# A minibinder against the putative lipoprotein VirB7

The target was VirB7, a putative type IV secretion system lipoprotein from the Bacteroidota/Chlorobiota group.

Target sequence: MKRIIPAIFLMLLLTGCSRDLKAVYSNENGSPVKQGGAKPFTFEVYSELEIVKIRTYHWNDGKGSPAGDIILVGADGKERRRWNAEAKTGRNGVASAIWEAETGIILKPGRYSVKTSDDRTWSYNEASLGAGFTSIYTQK

Starting binder sequence: MSYSEEEKRERRAEYLAYRNPFKDAIETGDVSGLTEREREVAERLIEFKEYVEEEDPEQLHLLN

Predicted complex (target, then binder):
């Protein structure tokens, strides 16, 4: 039977959809990073927002960090969602320097924080006021 | 306007976090379509960017 081509092409088309993301929040910056105790990243949502990916940076002095969890916390300090992150290679080739979660949730207006299960390897600097480097993406 | 060193750090961190959702307001200076709460944030971002451009230009690269 030579009619099994459609599934392969569908998977390739789905891969193309991830190219339409934009970072709606990001505290990443070009200044040197530190490790050893990042604070949560706090942000405010002003109108209903679908978020599709959260990325945290874990350079950890070039050692990376085995992926743990990315956690979304509400204004009351309670966990709203928790994802098992996938590790990705960082921009300079450091394995597991990036944690990613496919989130696919809709946030109502309000204040939220991102936490990770390993704040010691989570990169931060003075420009982020000690908050861990986080990028949050929406669909274009 | 002048800022203490602590205020500059706070305003820079806020700018980095919110520059994307307020990109159009920052680029045009137009806050007329924003709610009161959004306008308060956007005006702080605009004010801080203008401060850096005029009074502290060596820090401008930190806003990108």
């Amino acid at each position: 039977m030579k009619r099994i081509i459609p599934a392969i092409f569908l998977m390739l088309l789905l891969t193309g959809c991830s190219r339409d993301l934009k970072a709606v929040y990001s505290n990443e910056n070009g200044s040197p990073v530190k490790q050893g105790g990042a604070k949560p990243f706090t942000f405010e949502v002003y109108s209903e927002l679908e978020i599709v990916k959260i990325r945290t940076y874990h350079w950890n002095d070039g050692k990376g960090s085995p992926a743990g969890d990315i956690i979304l916390v509400g204004a009351d300090g309670k966990e709203r969602r928790r994802w098992n992150a996938e590790a990705k290679t960082g921009r300079n080739g450091v394995a597991s320097a990036i944690w990613e979660a496919e989130t696919g949730i809709i946030l109502k207006p309000g204040r939220y924080s991102v936490k990770t299960s390993d704040d010691r390897t989570w990169s931060y600097n003075e420009a982020s006021l000690g908050a861990g480097f986080t990028s949050i993406y929406t669909q274009k | 306007m002048s800022y203490s060193e602590e205020e500059k750090r706070e305003r820079r961190a806020e700018y980095l976090a919110y520059r994307n959702p307020f990109k159009d307001a920052i680029e045009t200076g137009d806050v007329s379509g924003l709610t009161e709460r959004e306008r308060e944030v956007a005006e702080r971002l605009i004010e801080f960017k203008e401060y850096v451009e005029e009074e502290d230009p060596e820090q401008l690269h930190l806003l990108n």

Every structure and binding effect described here came from computation, and none was measured.

## The third helix and the face of the first

We began with Gln59→Leu, in the binder's third helix, where the glutamine had no lasting contact with the target. With this substitution, the target was predicted to be held about as tightly as before. The variant could not be placed with confidence, so there was little to interpret, and the starting design remained the running best.

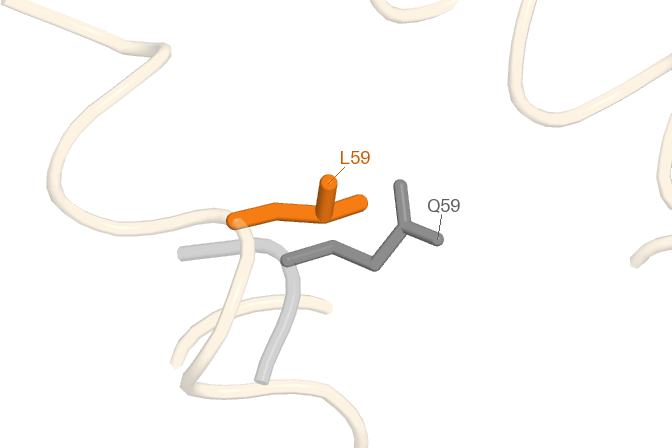
Gln59→Leu, with no target residue near enough to draw; in the close-ups, the old side chain is gray, the new one orange and target residues blue. Here and below, any dashes link polar atoms that lie close in one sampled model; the description keeps to bonds found in a majority of the models.

Next came Ala13→Val, in the first helix, where the alanine rested against the target's Leu129. The prediction marked this variant as affinity-lowering, and it was dropped. No reliable pose emerged, but valine is bulkier and less comfortable in a helix, and either could have spoiled a close fit.

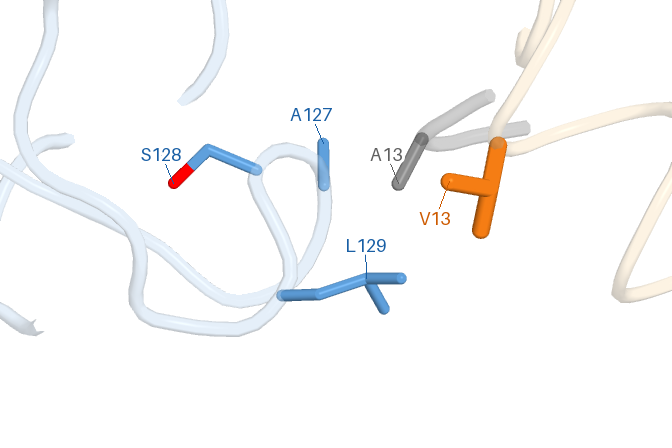
Ala13→Val, with target residues Ala127, Ser128 and Leu129.

The following round paired Leu16→Ile with Phe22→Ile. Leu16 lay against the target's Asn29 and Ala127, and Phe22 against its Tyr46. The pair's predicted affinity trailed that of the running best, and neither was kept. The binding arrangement was uncertain. Both positions stayed hydrophobic, which suggested that shape mattered too, though we could not say which substitution did the harm.

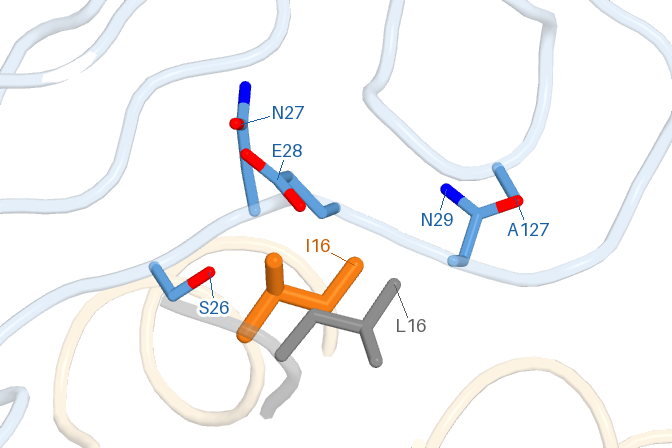
Leu16→Ile, with target residues Ser26 through Asn29 and Ala127.

Then we had Arg19→Ser, at an arginine that only grazed the target's Ser26 and Glu28. The computed verdict was a probably weaker binder, so arginine stayed. Such faint contacts hardly explained the loss, and there was no trustworthy pose to consult. Perhaps the positive charge had been useful near the acidic Glu28.

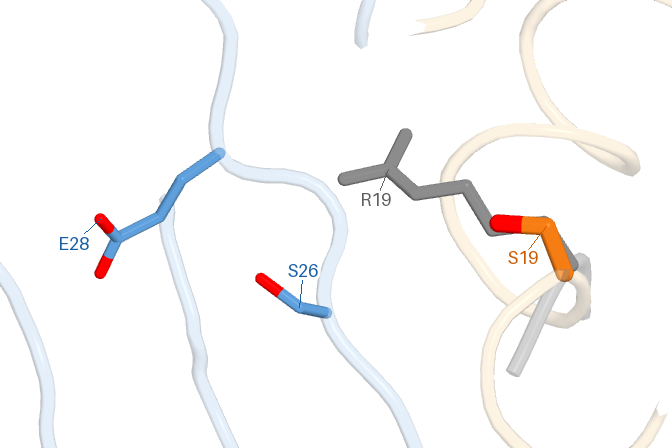
Arg19→Ser, with target residues Ser26 and Glu28.

## Around the target's Tyr46 and Phe41

In the binder's second helix, Arg37→Lys replaced a residue that formed a salt bridge with the target's Glu44 and leaned on its Tyr46. Grafting it onto the running best left the predicted grip essentially unchanged, and it was not adopted. Lysine kept the Tyr46 contact and lost the salt bridge, while the binder's Pro21 picked up the target's Val24. Apparently a long, flexible, positive side chain could serve here even without the bridge.

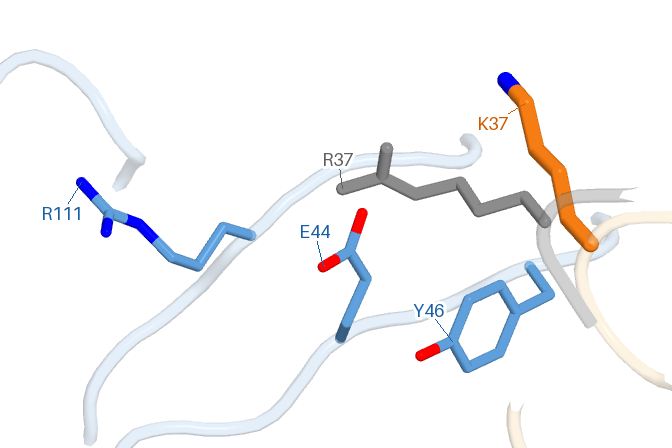
Arg37→Lys, with target residues Glu44, Tyr46 and Arg111.

Back in the first helix, Ala17→Ser altered a methyl group that sat against the target's Phe41. Had it been adopted, the target would have been held about equally tightly, according to the model, so alanine stayed. Serine touched the same ring, and was presumably small enough to fit the same space.

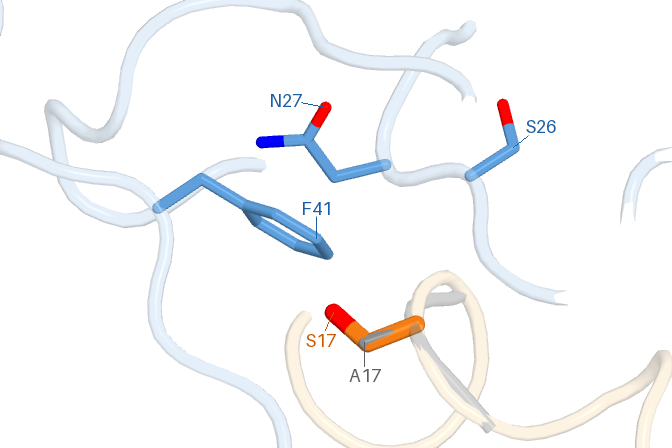
Ala17→Ser, with target residues Ser26, Asn27 and Phe41.

Leu16→His returned to the leucine that touched the target's Asn29 and Ala127, this time as a lone substitution. The variant was computed to be affinity-lowering and was set aside. Its placement was unresolved, but a flat, polar ring was plausibly a poor stand-in for leucine's nonpolar tip.

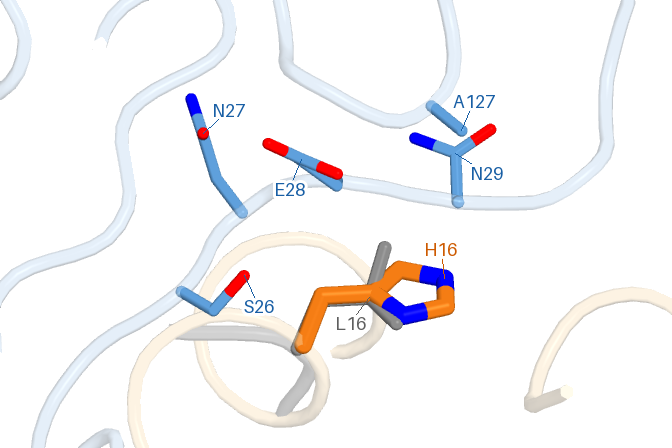
Leu16→His, with target residues Ser26 through Asn29 and Ala127.

Val41→Phe enlarged another second-helix residue that touched the target's Tyr46. Its modelled affinity fell short of the running best's, and valine was retained. Aromatic rings often pair well, but no dependable pose was found here. With the binder's Tyr18, Phe22, Arg37 and Glu38 already around that tyrosine, there may have been no room for another ring.

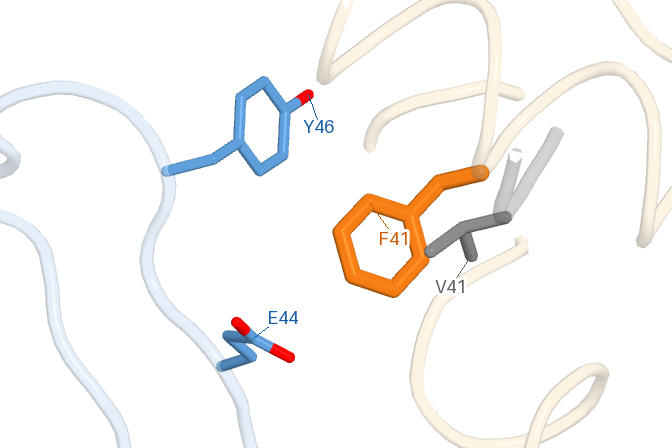
Val41→Phe, with target residues Glu44 and Tyr46.

## The target's short helix and its strands

Early in the binder's first helix, Arg9→Lys changed a residue that touched Glu126, in a short helix of the target, without forming a salt bridge. The prediction was a probably better binder, and this became the running best. Lysine kept the contact and added a salt bridge to Glu126. Since the charge was the same, the likely advantage was geometric: the shorter side chain may have placed its charge better against the carboxylate.

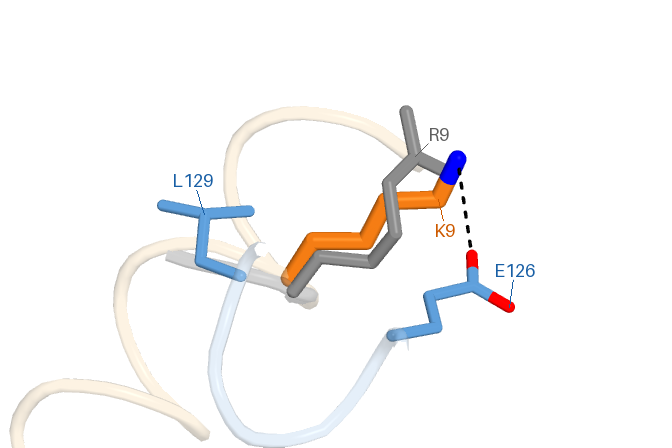
Arg9→Lys, with target residues Glu126 and Leu129.

On that Lys9 background came Tyr18→Val with Asn20→Val. Tyr18 nestled against the target's Tyr25 and Tyr46 and hydrogen-bonded to the backbone of its Glu44. Asn20 touched the target's Ala23 and Val24 and hydrogen-bonded to the Ala23 backbone. Grafting in both valines greatly loosened the predicted grip, and they were discarded. The pose was uncertain, but a valine side chain could make neither hydrogen bond, nor replace an aromatic surface. How the loss divided between the two remained unknown.

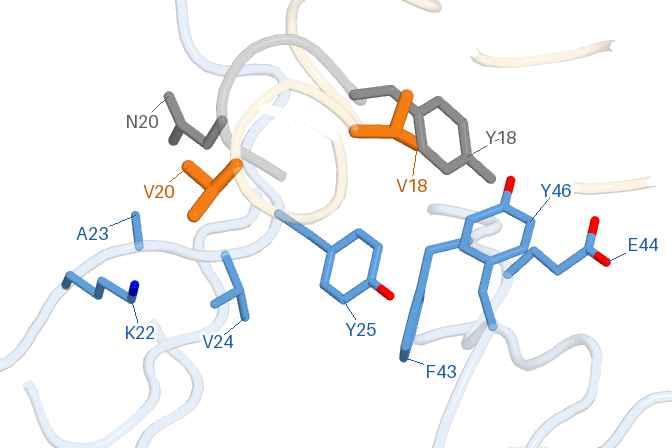
Asn20→Val and Tyr18→Val, with target residues Lys22 through Tyr25, Phe43, Glu44 and Tyr46.

Another round combined Glu10→Lys with Phe22→Pro. Glu10 just brushed the target's Leu129, while Phe22 lay on its Tyr46. With both in place, the target was expected to be held far more weakly, so neither went forward. No convincing complex was obtained. Proline removed a ring and could have distorted the helix, which made it the natural suspect, but the charge reversal was never tested separately.

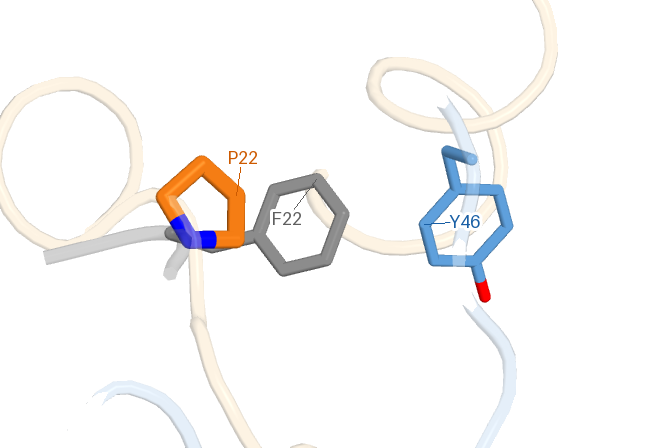
Phe22→Pro, laid onto the earlier design's pose, with target residue Tyr46.

## Back to the target's Tyr46 and Asn29

Arg37→Trp revisited the binder arginine that paired with the target's Glu44 and touched its Tyr46. The model classed this variant as strongly affinity-lowering, and it was dropped without yielding a reliable pose. Lysine had been tolerated without the salt bridge, so losing that bond was an unlikely explanation by itself. Tryptophan's rigid bulk, or the loss of positive charge altogether, fitted both results better.

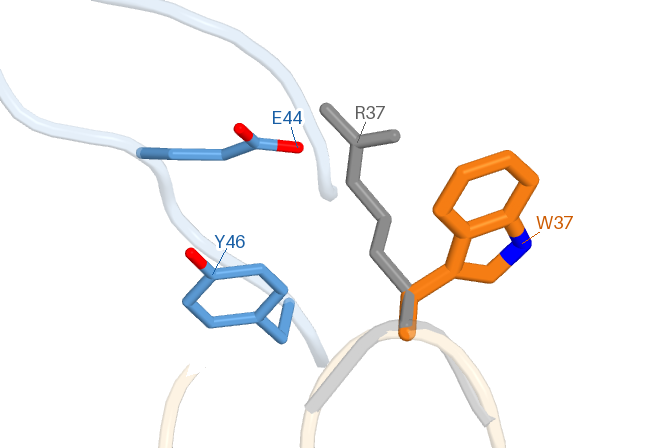
Arg37→Trp, laid onto the earlier design's pose, with target residues Glu44 and Tyr46.

With Leu16→Asn, we were again at the binder's contact with the target's Asn29 and Ala127. The predicted affinity lay far below that of the running best, and leucine stayed. Again the placement was unclear. Asparagine is roughly leucine-shaped but polar, and it favors helices less. Taken with histidine, this suggested that the site preferred a nonpolar, helix-friendly residue.

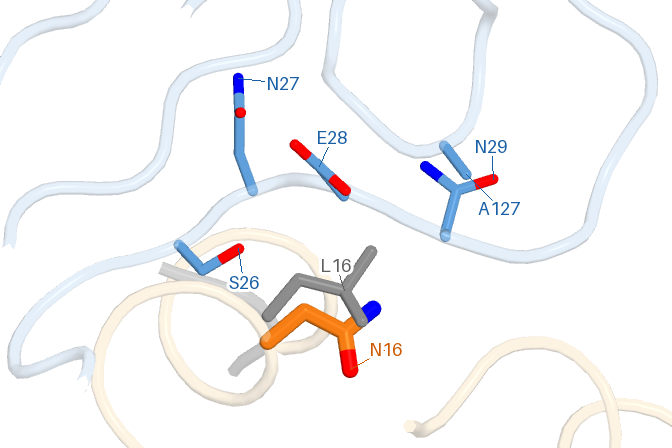
Leu16→Asn, with target residues Ser26 through Asn29 and Ala127.

Then Pro21→Gln arrived together with Glu38→Ala. The proline, in the first helix, touched the target's Val24 and Tyr25, and the glutamate, in the second, touched its Tyr46. This was predicted to be a much better binder, and it became the running best.

Gln21 kept the Tyr25 contact and hydrogen-bonded to the backbone of Val24, while Ala38 still reached Tyr46. Elsewhere, the binder's Ala17 gained a backbone-to-backbone hydrogen bond with the target's Ser26, and its Val41 settled against Tyr46. The binder's Lys9 and Asn20 gave up their packing but kept their polar bonds.

Glutamine offered a hydrogen-bond donor that proline lacked, which suited the exposed backbone of a target strand. Alanine may have eased crowding at Tyr46, or removed a negative charge near the target's Glu44. Because they came together, neither could claim the gain alone.

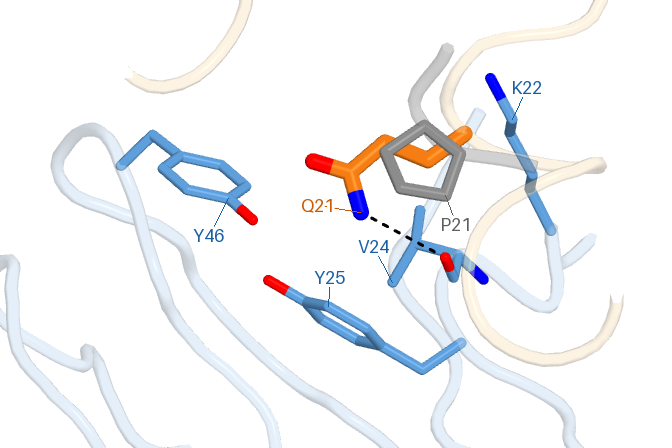
Pro21→Gln, with target residues Lys22, Val24, Tyr25 and Tyr46.

## The binder's C-terminal end

Gln59→Leu was now tried on this new background, where the glutamine still had no steady partner on the target. Grafting it in left the modelled grip about where it was, and it was not kept. Leucine found no partner either, as one would expect of a position outside the interface.

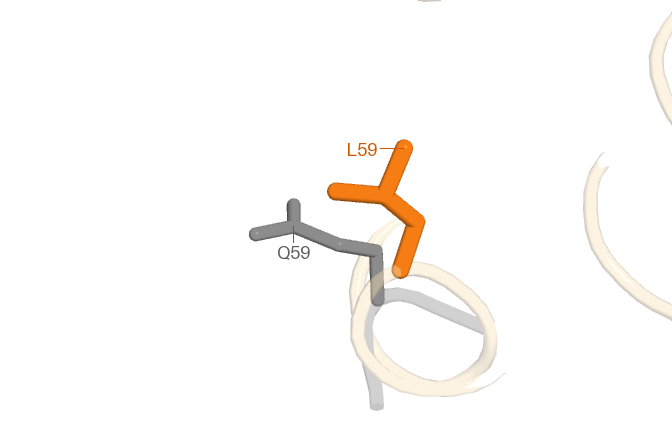
Gln59→Leu, with no target residue close enough to be drawn.

Nearby in the third helix, His61→Glu replaced another residue with no persistent target contact. Once it was made, the target was predicted to be held more tightly, and the variant became the running best. Glu61 made no steady contact itself, but its neighbor Leu62 now rested on the target's Asn29 and Ala127, the same pair that the binder's Leu16 touched. Meanwhile, the binder's Arg19 lost a hydrogen bond to the backbone of the target's Ser26. The benefit was probably indirect, perhaps through a shift in the end of the helix.

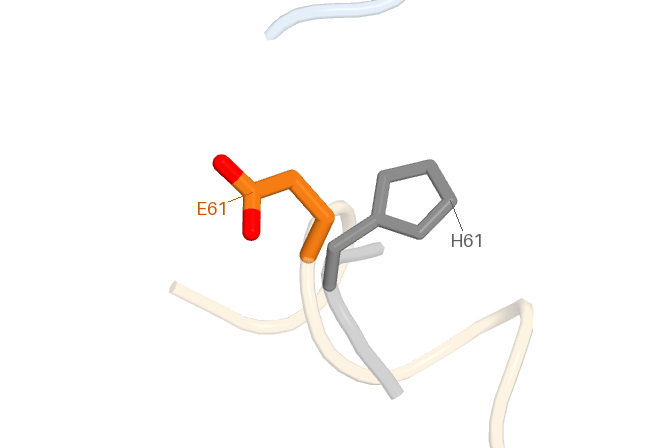
His61→Glu, with no target residue close enough to be drawn.

## Along the first helix again

The next round joined Ala17→Asp with Phe22→Met. Ala17 sat against the target's Phe41 and shared a backbone hydrogen bond with its Ser26, while Phe22 touched its Tyr46. The variant was computed to be sharply affinity-lowering, and both substitutions were rejected. No pose could be trusted. Where small, neutral serine had fitted, aspartate may have buried a charge against a ring, but the loss of the aromatic side chain at position 22 could also have been responsible.

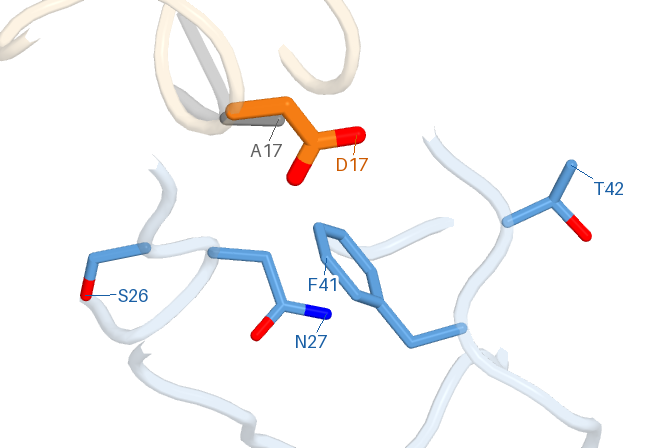
Ala17→Asp, laid onto the earlier design's pose, with target residues Ser26, Asn27, Phe41 and Thr42.

Lys9→Arg restored the original residue where lysine formed a salt bridge with the target's Glu126. Its predicted affinity roughly equalled that of the running best, so lysine stayed. Arginine only skimmed the target's Glu126 and Leu129. Lysine's earlier advantage thus seemed to depend on the background, perhaps mattering less once other contacts had formed.

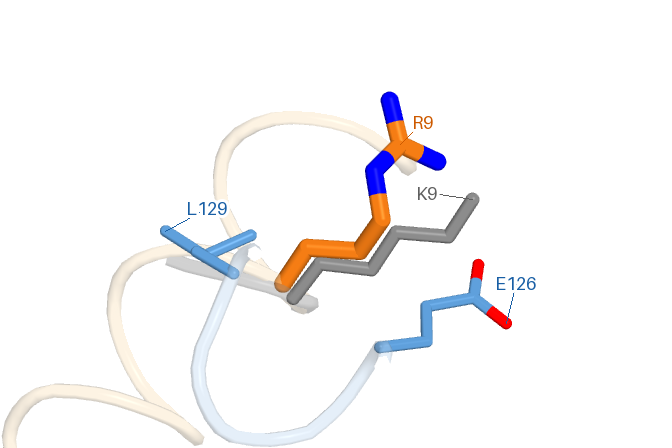
Lys9→Arg, with target residues Glu126 and Leu129.

## What this target asked of a binder

The best design overall carried Arg9→Lys, Pro21→Gln, Glu38→Ala and His61→Glu. It was predicted to bind far better than the starting design, and its interface was modelled with confidence.

Final binder sequence: MSYSEEEKKERRAEYLAYRNQFKDAIETGDVSGLTERAREVAERLIEFKEYVEEEDPEQLELLN

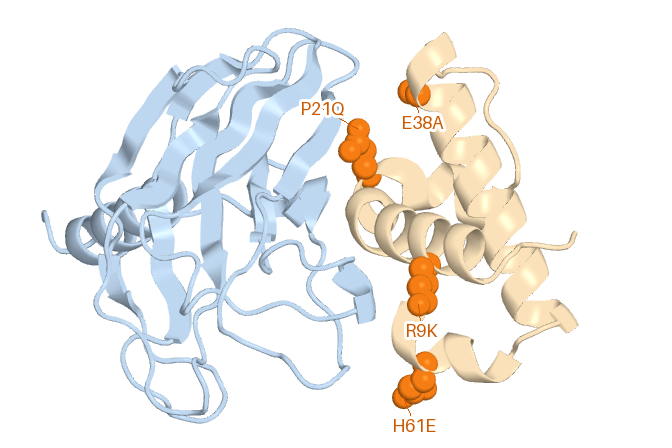
The whole final complex, with the target pale blue, the binder pale orange and the side chains that differ from the start as orange spheres.

The predictions favored a first helix whose C-terminal end hydrogen-bonded to the target's backbone. In the final model, binder residues Ala17, Tyr18, Arg19, Asn20 and Gln21 bonded to the backbone of the target's Ser26, Glu44, Glu28, Ala23 and Val24, respectively. That argued for side chains able to donate hydrogen bonds at positions 18 through 21.

Around the target's Tyr46, they favored aromatic rings at binder positions 18 and 22, compact residues at 38 and 41, and a flexible positive side chain at 37, although 18, 22 and 38 were only ever changed in pairs. On the other side, they favored leucine at 16, with Leu62 beside it on the target's Asn29 and Ala127, and glutamate at 61 as an indirect aid. Small residues suited binder positions 13 and 17, facing the target's Leu129 and Phe41. Lysine at 9 paired with the target's Glu126, though arginine did about as well in the end.

The things to avoid, by these predictions, were polar residues at binder position 16, added bulk at 13, large rings at 37 or 41, and trimming Arg19 to serine. Proline at 22 and aspartate at 17 were suspect too, though neither was tested alone.